Editing a nanobody against a DUF1090 protein

The target is a DUF1090 domain-containing protein from Gammaproteobacteria. The site is a largely helical surface where a few hydrophobic side chains lie among many charged ones.

Target sequence: MKLRHSLLIFSSLLIPFTAVNADNLKGCAAKKQNIENQIQYAKQAGNTHRVQGLERALQKTNTYCNDESLNKDRLEKVSEKERKVQKRQQELNEAKSKNDSKKIEKKQKKLAEAKAELNEAKLELKR

Starting nanobody: QVQLVESGGGLVQPGGSLRLSCAASGFTSSIKFMAWFRQAPGKEREGVSWLIIRLGFTTYVDSVKDRFTISRHNANNTVYLQMNMLKPEDTAIYYCAAYTVTPSGNSITLNDYWGQGTQVTVSS

The predicted pose of the binder on its target:
């Protein structure tokens, strides 16, 4: 079985929960399960400050998350990322009009980053 | 400002198909997103399918992927949900939602508009 379809991100010491159950949950239920899994990991690591922060986040999610509000928040993020892509495209076009090769390269990289962020926001809608 | 009317619901056998329609009126040029939600008896309303109009991008929850298709007819300001291979668990009131965007500094605010809902019943 390939191990490549998950990115290992170690900078926050997050260990993903066992993937099977998370793959079947959606929306607020998936958000709650993810927080609960992070609490379990933080408790096993003895990180009581992180546990306290995660428990507050879980309480807020239990109180305020519903699928309608979550979808609205996610669509707001999509709109924000669309605006950012448009801005980066405009900056690239301006650099091209001035024929500034260093700025063109820099703006191409920033545009690619904004497009990746938009793509992640689009994928989040169904999660 | 935006008004939505769903139609096309009904009673269907398992494995059957229905096509839901959502006709938009009012300030329809300001609509940026459309979505279908459903609410089964005793459950909270949940999102099912999304359309980002500017991008032509569509997506679906996994439980309906490859069975449901959201599409849009530009001339009529009508969004459709084609539902194939229907199952008893698809039984719900289906709602159309539309979203307009108001810029607010470096962020945005969505305004949401909802139809009355249309009942889909899949008998076992």

Numbering is sequential along each chain, rather than by an antibody scheme, and residues belong to the binder unless assigned to the target. All structures and binding effects here come from computation, not experiment. Each mutant is built on the best design so far, called the working design, and compared with it.

What do I52L and R54E do in CDR2? They are expected to hurt greatly. Ile52 rests against target Val78 and Lys122, while Arg54 only grazes target Glu82 and Gln86. The mutant cannot be placed reliably, so it is unclear whether the altered branching or the reversed charge matters. The starting nanobody remains the working design.

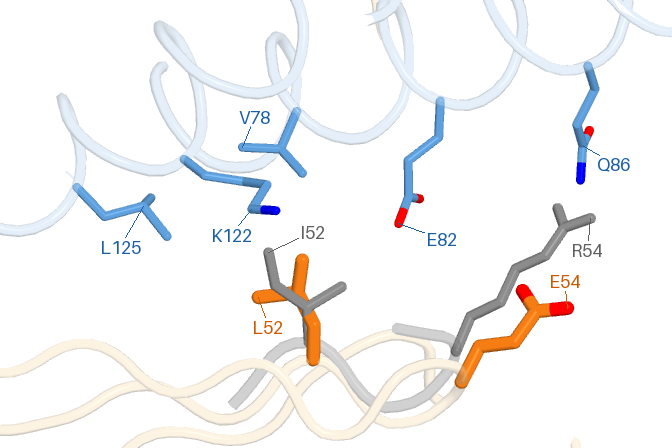
I52L and R54E overlaid on the earlier pose near target Val78, Glu82 and Lys122, with old side chains gray, new ones orange and target residues blue. Dashes in these pictures mark polar contacts in a single prediction; the text follows the consensus of the predictions, so the two can differ.

How do L55G and G105N fare? This mutant is predicted to bind better and becomes the working design. Glycine gives up the contact of Leu55 with target Glu82, and position 105 in CDR3 has no lasting contact before or after. Elsewhere, Tyr99 gains a hydrogen bond to target Asn71, Ile108 shifts from target Glu76 to Glu80, and Ile52 leaves target Val78. The loops may be settling differently, though neither edit can be credited alone.

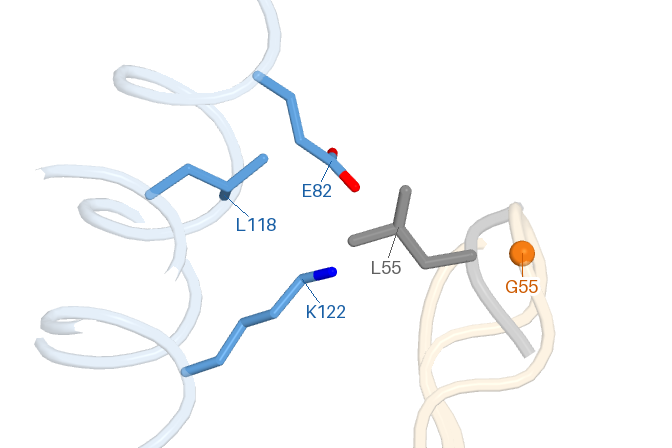
L55G beside target Glu82, Leu118 and Lys122.

What comes of F57L and V101E? The result is a predicted loss, and neither is kept. Leu57 still lies against target Lys122. Glu101 forms a hydrogen bond to target Ser79, which valine only brushed, and a salt bridge to target Arg83. However, Trp50 and Tyr99 lose their hydrogen bonds to target Asn71, and Trp50 leaves target Lys126. The new polar contacts may not repay that disturbance.

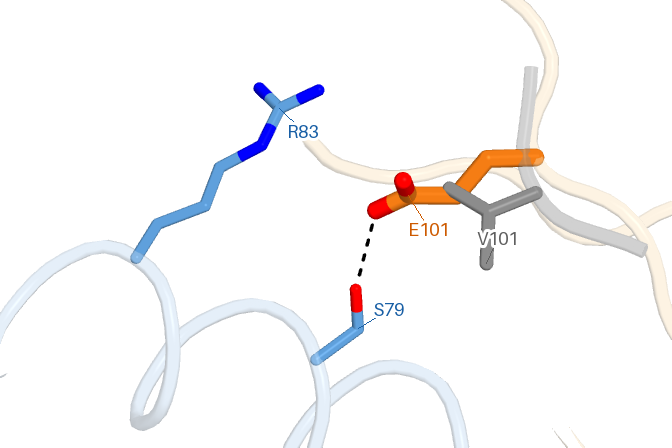
V101E beside target Ser79 and Arg83.

What about R54L, Y99P, T109Q and L110I? They are predicted to be very damaging, leaving no dependable pose. In the working design, Tyr99 and Leu110 both cover target Leu75, and the Leu110 backbone hydrogen-bonds to target Lys72 and Glu76. Proline removes the aromatic ring and restricts the backbone, while isoleucine branches closer to it, so either could distort CDR3.

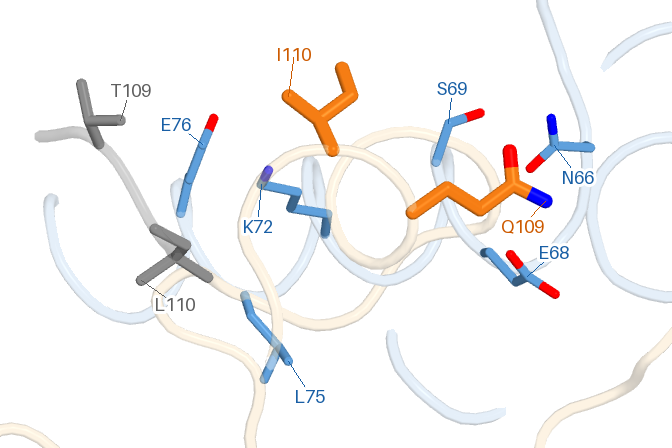
L110I and T109Q overlaid on the earlier pose near target Lys72, Leu75 and Glu76.

How does the binder respond to F33D, W50F, T109H and L110E? It is far inferior by the score, and its placement is uncertain. Phe33 in CDR1 covers target Leu75, Val78 and Ser79. Acids at 33 and 110 would bring charge against hydrophobic side chains, where shedding water is costly. Phe50 also lacks the ring nitrogen that lets tryptophan donate a hydrogen bond.

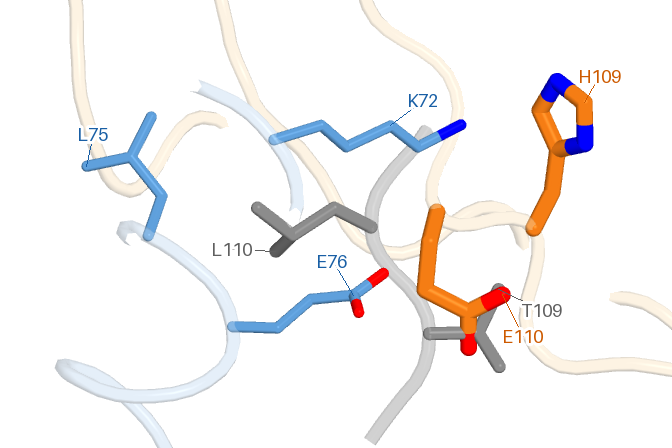
L110E and T109H overlaid on the earlier pose near target Lys72, Leu75 and Glu76.

What happens with F33Y and F57Q? The pair brings a large predicted loss. Tyrosine adds a hydroxyl to the ring facing target Leu75 and Val78, and glutamine replaces the flat surface against target Lys122. Crowding or lost packing is plausible, but the modelled complex is too uncertain to tell.

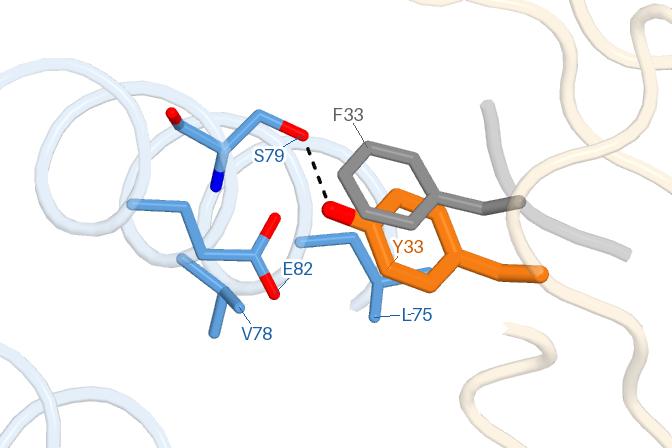
F33Y beside target Leu75, Val78, Ser79 and Glu82.

What is the effect of R54S and Y99S? They are expected to hurt badly, and no reliable pose emerges. Arg54 leans on target Gln86 in the working design, while Tyr99 reaches both target Asn71 and Leu75. Serine retains a hydroxyl but is probably too short to stand in for tyrosine.

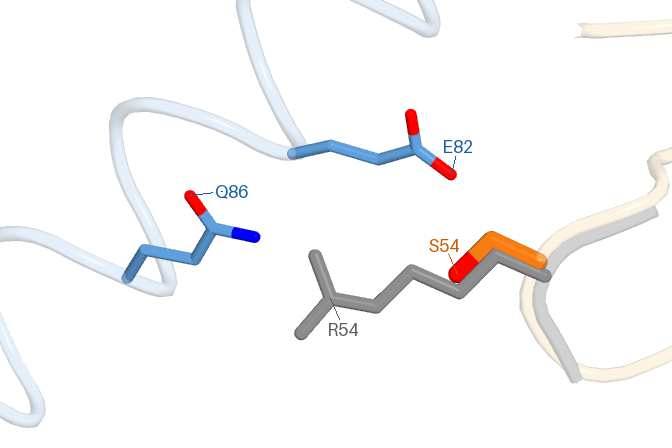
R54S overlaid on the earlier pose near target Glu82 and Gln86.

Where do R54Y, F57L, S107T and L110R lead? The mutant is predicted to bind much worse, with no trustworthy contacts to inspect. Arg110 would put a positive charge near target Lys72, in a place where leucine offers hydrophobic packing. That could be costly, though the other edits may contribute.

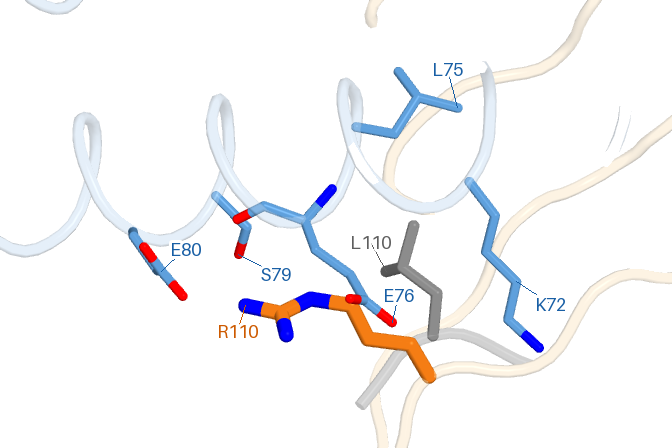
L110R overlaid on the earlier pose near target Lys72, Leu75 and Glu76.

How do F33W, S107N, L110V and D112G compare with the working design? They are far inferior by the score and leave the pose unresolved. Glycine cannot make the salt bridge from Asp112 to target Lys72. Around target Leu75, tryptophan may be too bulky and valine too short.

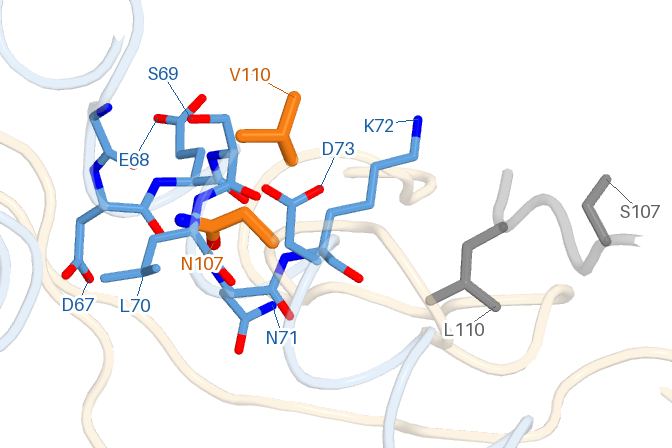
L110V and S107N overlaid on the earlier pose near target Glu68, Asn71 and Lys72.

What follows from R54Y, F57I, V101I and S107R? A large predicted loss follows, without a credible pose. The edits replace the side chains resting on target Gln86 and Lys122, and enlarge those skimming target Ser79 and Arg83. These contacts do not single out a cause.

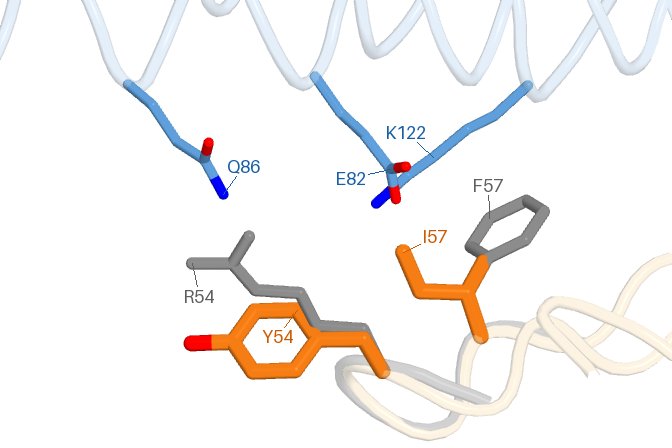
R54Y and F57I overlaid on the earlier pose near target Glu82, Gln86 and Lys122.

And F33H, T59G, Y99F and L110Y? Together they are predicted to be severely damaging, and the binder's position is uncertain. Glycine removes the side chain touching target Leu125, Phe99 lacks a hydroxyl to offer target Asn71, and Tyr110 adds bulk near target Leu75. The effect of histidine at 33 cannot be separated from these.

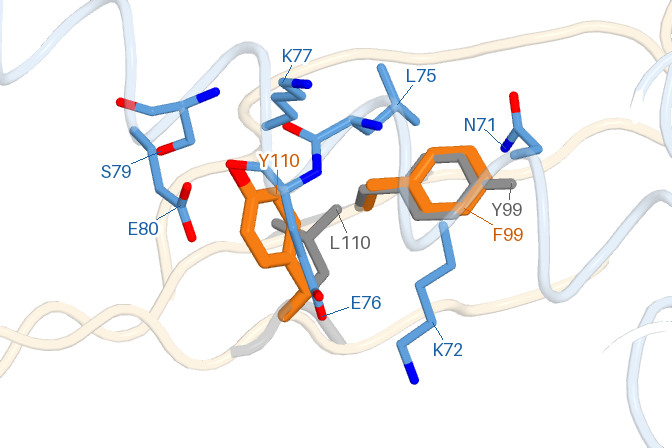
L110Y and Y99F overlaid on the earlier pose near target Asn71, Lys72 and Leu75.

What do F33L, V101M, L110K and D112N change? The mutant is predicted to bind far worse, and in a different pose. Leu33 now meets target Ala112 and Glu113, and Met101 meets target Glu117 and Glu120. Lys110 pairs with target Glu117 but sits near the like charges of target Lys81 and Lys84. Asn112 makes no salt bridge to target Lys72. The move suggests a poorer fit at the original site.

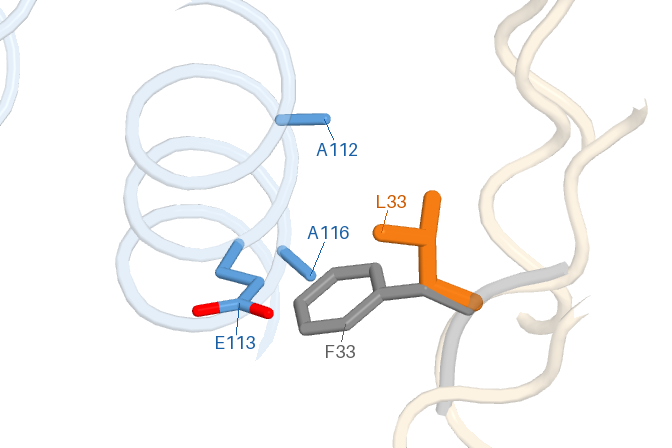
F33L near target Ala112, Glu113 and Ala116, with the earlier binder overlaid on the mutant's pose.

How do F33Y, F57W, S107L and L110I turn out? They are expected to hurt considerably, and give no convincing pose. Positions 33 and 57 stay aromatic and 110 stays aliphatic, so shape may matter as much as chemical class around target Leu75 and Lys122.

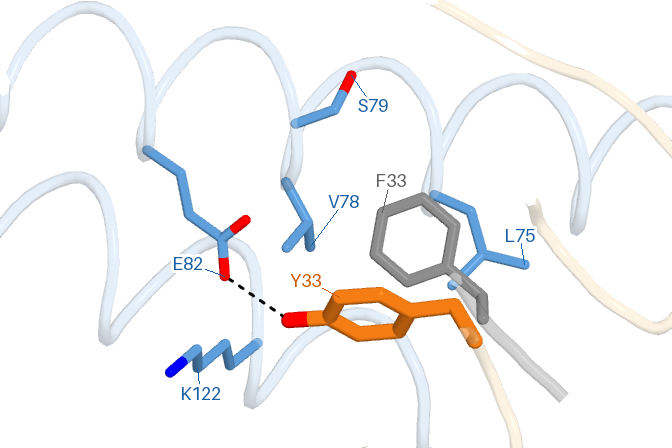
F33Y beside target Leu75, Val78, Ser79 and Lys122.

What if the edits are F33D, Y99W, I108E and L110Q? The predicted loss is large, and the new contacts cannot be established. Asp33 and Gln110 would make the surface facing target Leu75 more polar. Ile108 lies along target Ser79, Glu80 and Arg83, where a glutamate could meet repulsion as well as attraction.

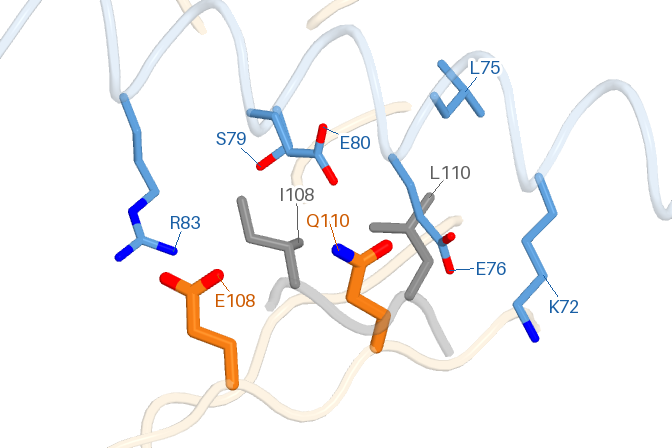
L110Q and I108E overlaid on the earlier pose near target Leu75, Glu80 and Arg83.

What results from F33M and F57E? This mutant is far inferior by the score and docks differently. Position 33 leaves target Leu75, Val78 and Ser79 for target Ala112 and Ala116. Position 57 trades packing against target Lys122 for a salt bridge to target Lys115. One or both rings may help to hold the original orientation.

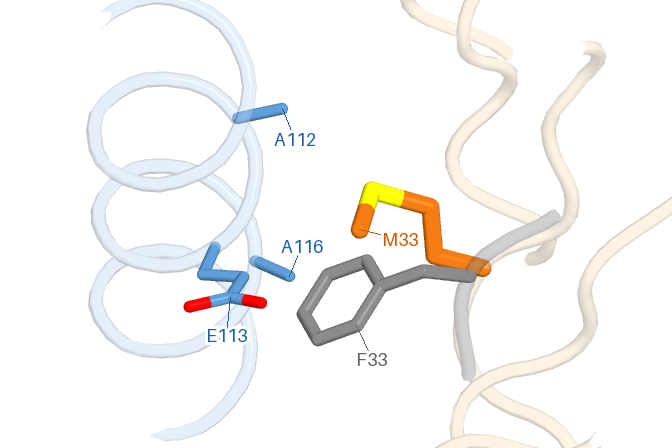
F33M near target Ala112, Glu113 and Ala116, with the earlier binder overlaid on the mutant's pose.

How about F57N, T59I, N105P and L110H? The set is predicted to be highly damaging, with no settled placement. Polar side chains replace hydrophobic ones facing target Lys122 and Leu75, which may weaken packing. Asn105 has no stable contact, but proline there could reshape CDR3.

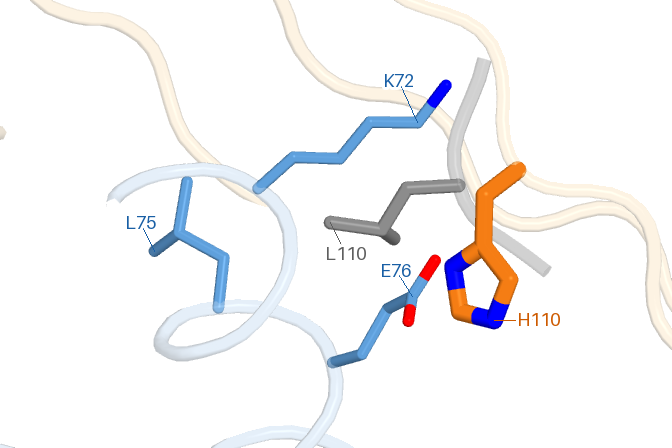
L110H overlaid on the earlier pose near target Lys72, Leu75 and Glu76.

How does a mutant with F33Y, Y99R, I108N and L110F perform? It is predicted to bind much worse, and its pose is in doubt. Phe33, Tyr99 and Leu110 all rest on target Leu75 in the working design, so an added hydroxyl, a positive charge and a bulkier side chain would converge on one hydrophobic spot. Asparagine may also pack less well than Ile108 along target Ser79, Glu80 and Arg83. Any of these could contribute.

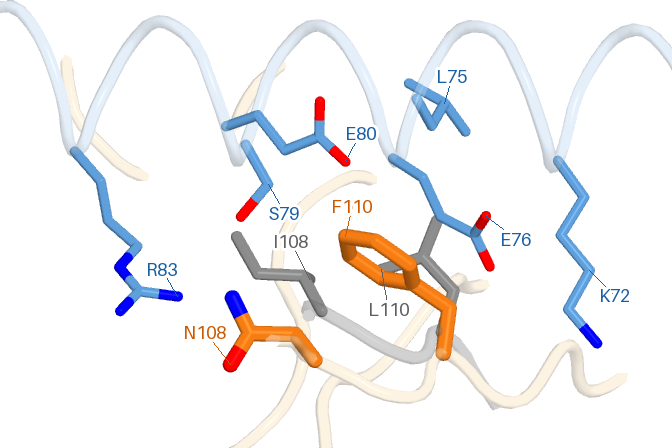
L110F and I108N overlaid on the earlier pose near target Leu75, Glu76, Ser79, Glu80 and Arg83.

What do K32R, F33H, R54E and G55D do? They bring a predicted gain and enter the working design. His33 keeps a ring against target Leu75 and Val78 while adding a hydrogen bond to target Ser79. Asp55 forms a salt bridge to target Lys122, where glycine offered no lasting contact. Arg32 now grazes target Glu82, and position 54 moves from target Gln86 to Glu82 despite the like charge.

Elsewhere, Trp50 gains contact with target Leu75 and Ile52 regains target Val78. Tyr99 loses its hydrogen bond to target Asn71 but takes over from Leu110 in packing against target Lys72. The new polar bonds plausibly help, though no edit is isolated. F33H and R54E each also appear in a large predicted loss, so the accompanying edits seem to matter.

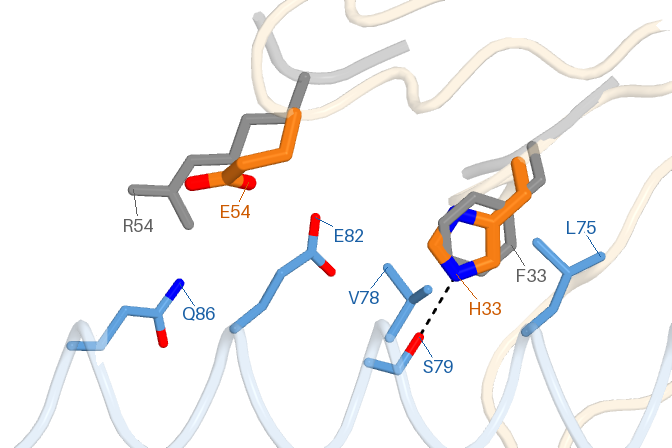
F33H and R54E beside target Leu75, Val78, Ser79, Glu82 and Gln86.

This mutant is the best overall and is predicted to bind far better than the start. It carries K32R, F33H, R54E, L55D (by way of glycine) and G105N.

Final sequence: QVQLVESGGGLVQPGGSLRLSCAASGFTSSIRHMAWFRQAPGKEREGVSWLIIEDGFTTYVDSVKDRFTISRHNANNTVYLQMNMLKPEDTAIYYCAAYTVTPSNNSITLNDYWGQGTQVTVSS

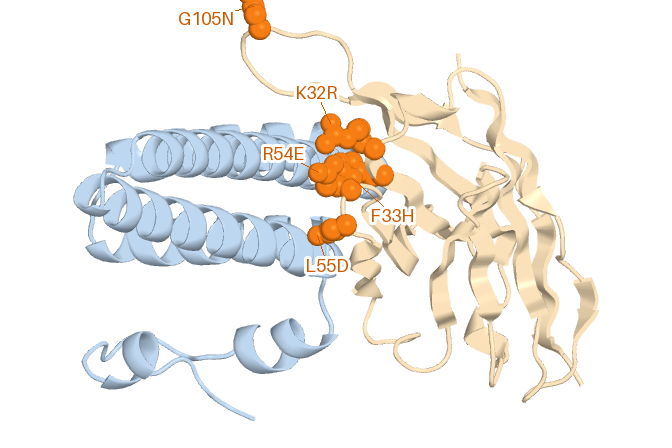
The whole final complex, with the target pale blue, the binder pale orange and side chains that differ from the start as orange spheres.

What does this target want from a binder? The predictions favor close packing over target Leu75 and Val78, supplied by His33, Trp50, Ile52, Tyr99 and Leu110. At 33 they favor a compact ring, either phenylalanine or a histidine that can also bond to target Ser79. Trp50 hydrogen-bonds to target Asn71, and the Leu110 backbone to target Lys72 and Glu76. Phe57, Thr59 and Ile108 extend the packing, as do framework Phe37 and Trp114. Around this core, the favored design matches charges: Asp55 with target Lys122, Asp112 with target Lys72, Arg45 with target Glu68, and Glu46 with target Lys26.

The predictions argue against placing charge on the hydrophobic patch, or gaining a salt bridge at the expense of established contacts. Every mutant that replaces Phe57, Tyr99 or Leu110 is a predicted loss, so keeping them is the safer choice, although each was only ever changed alongside other edits.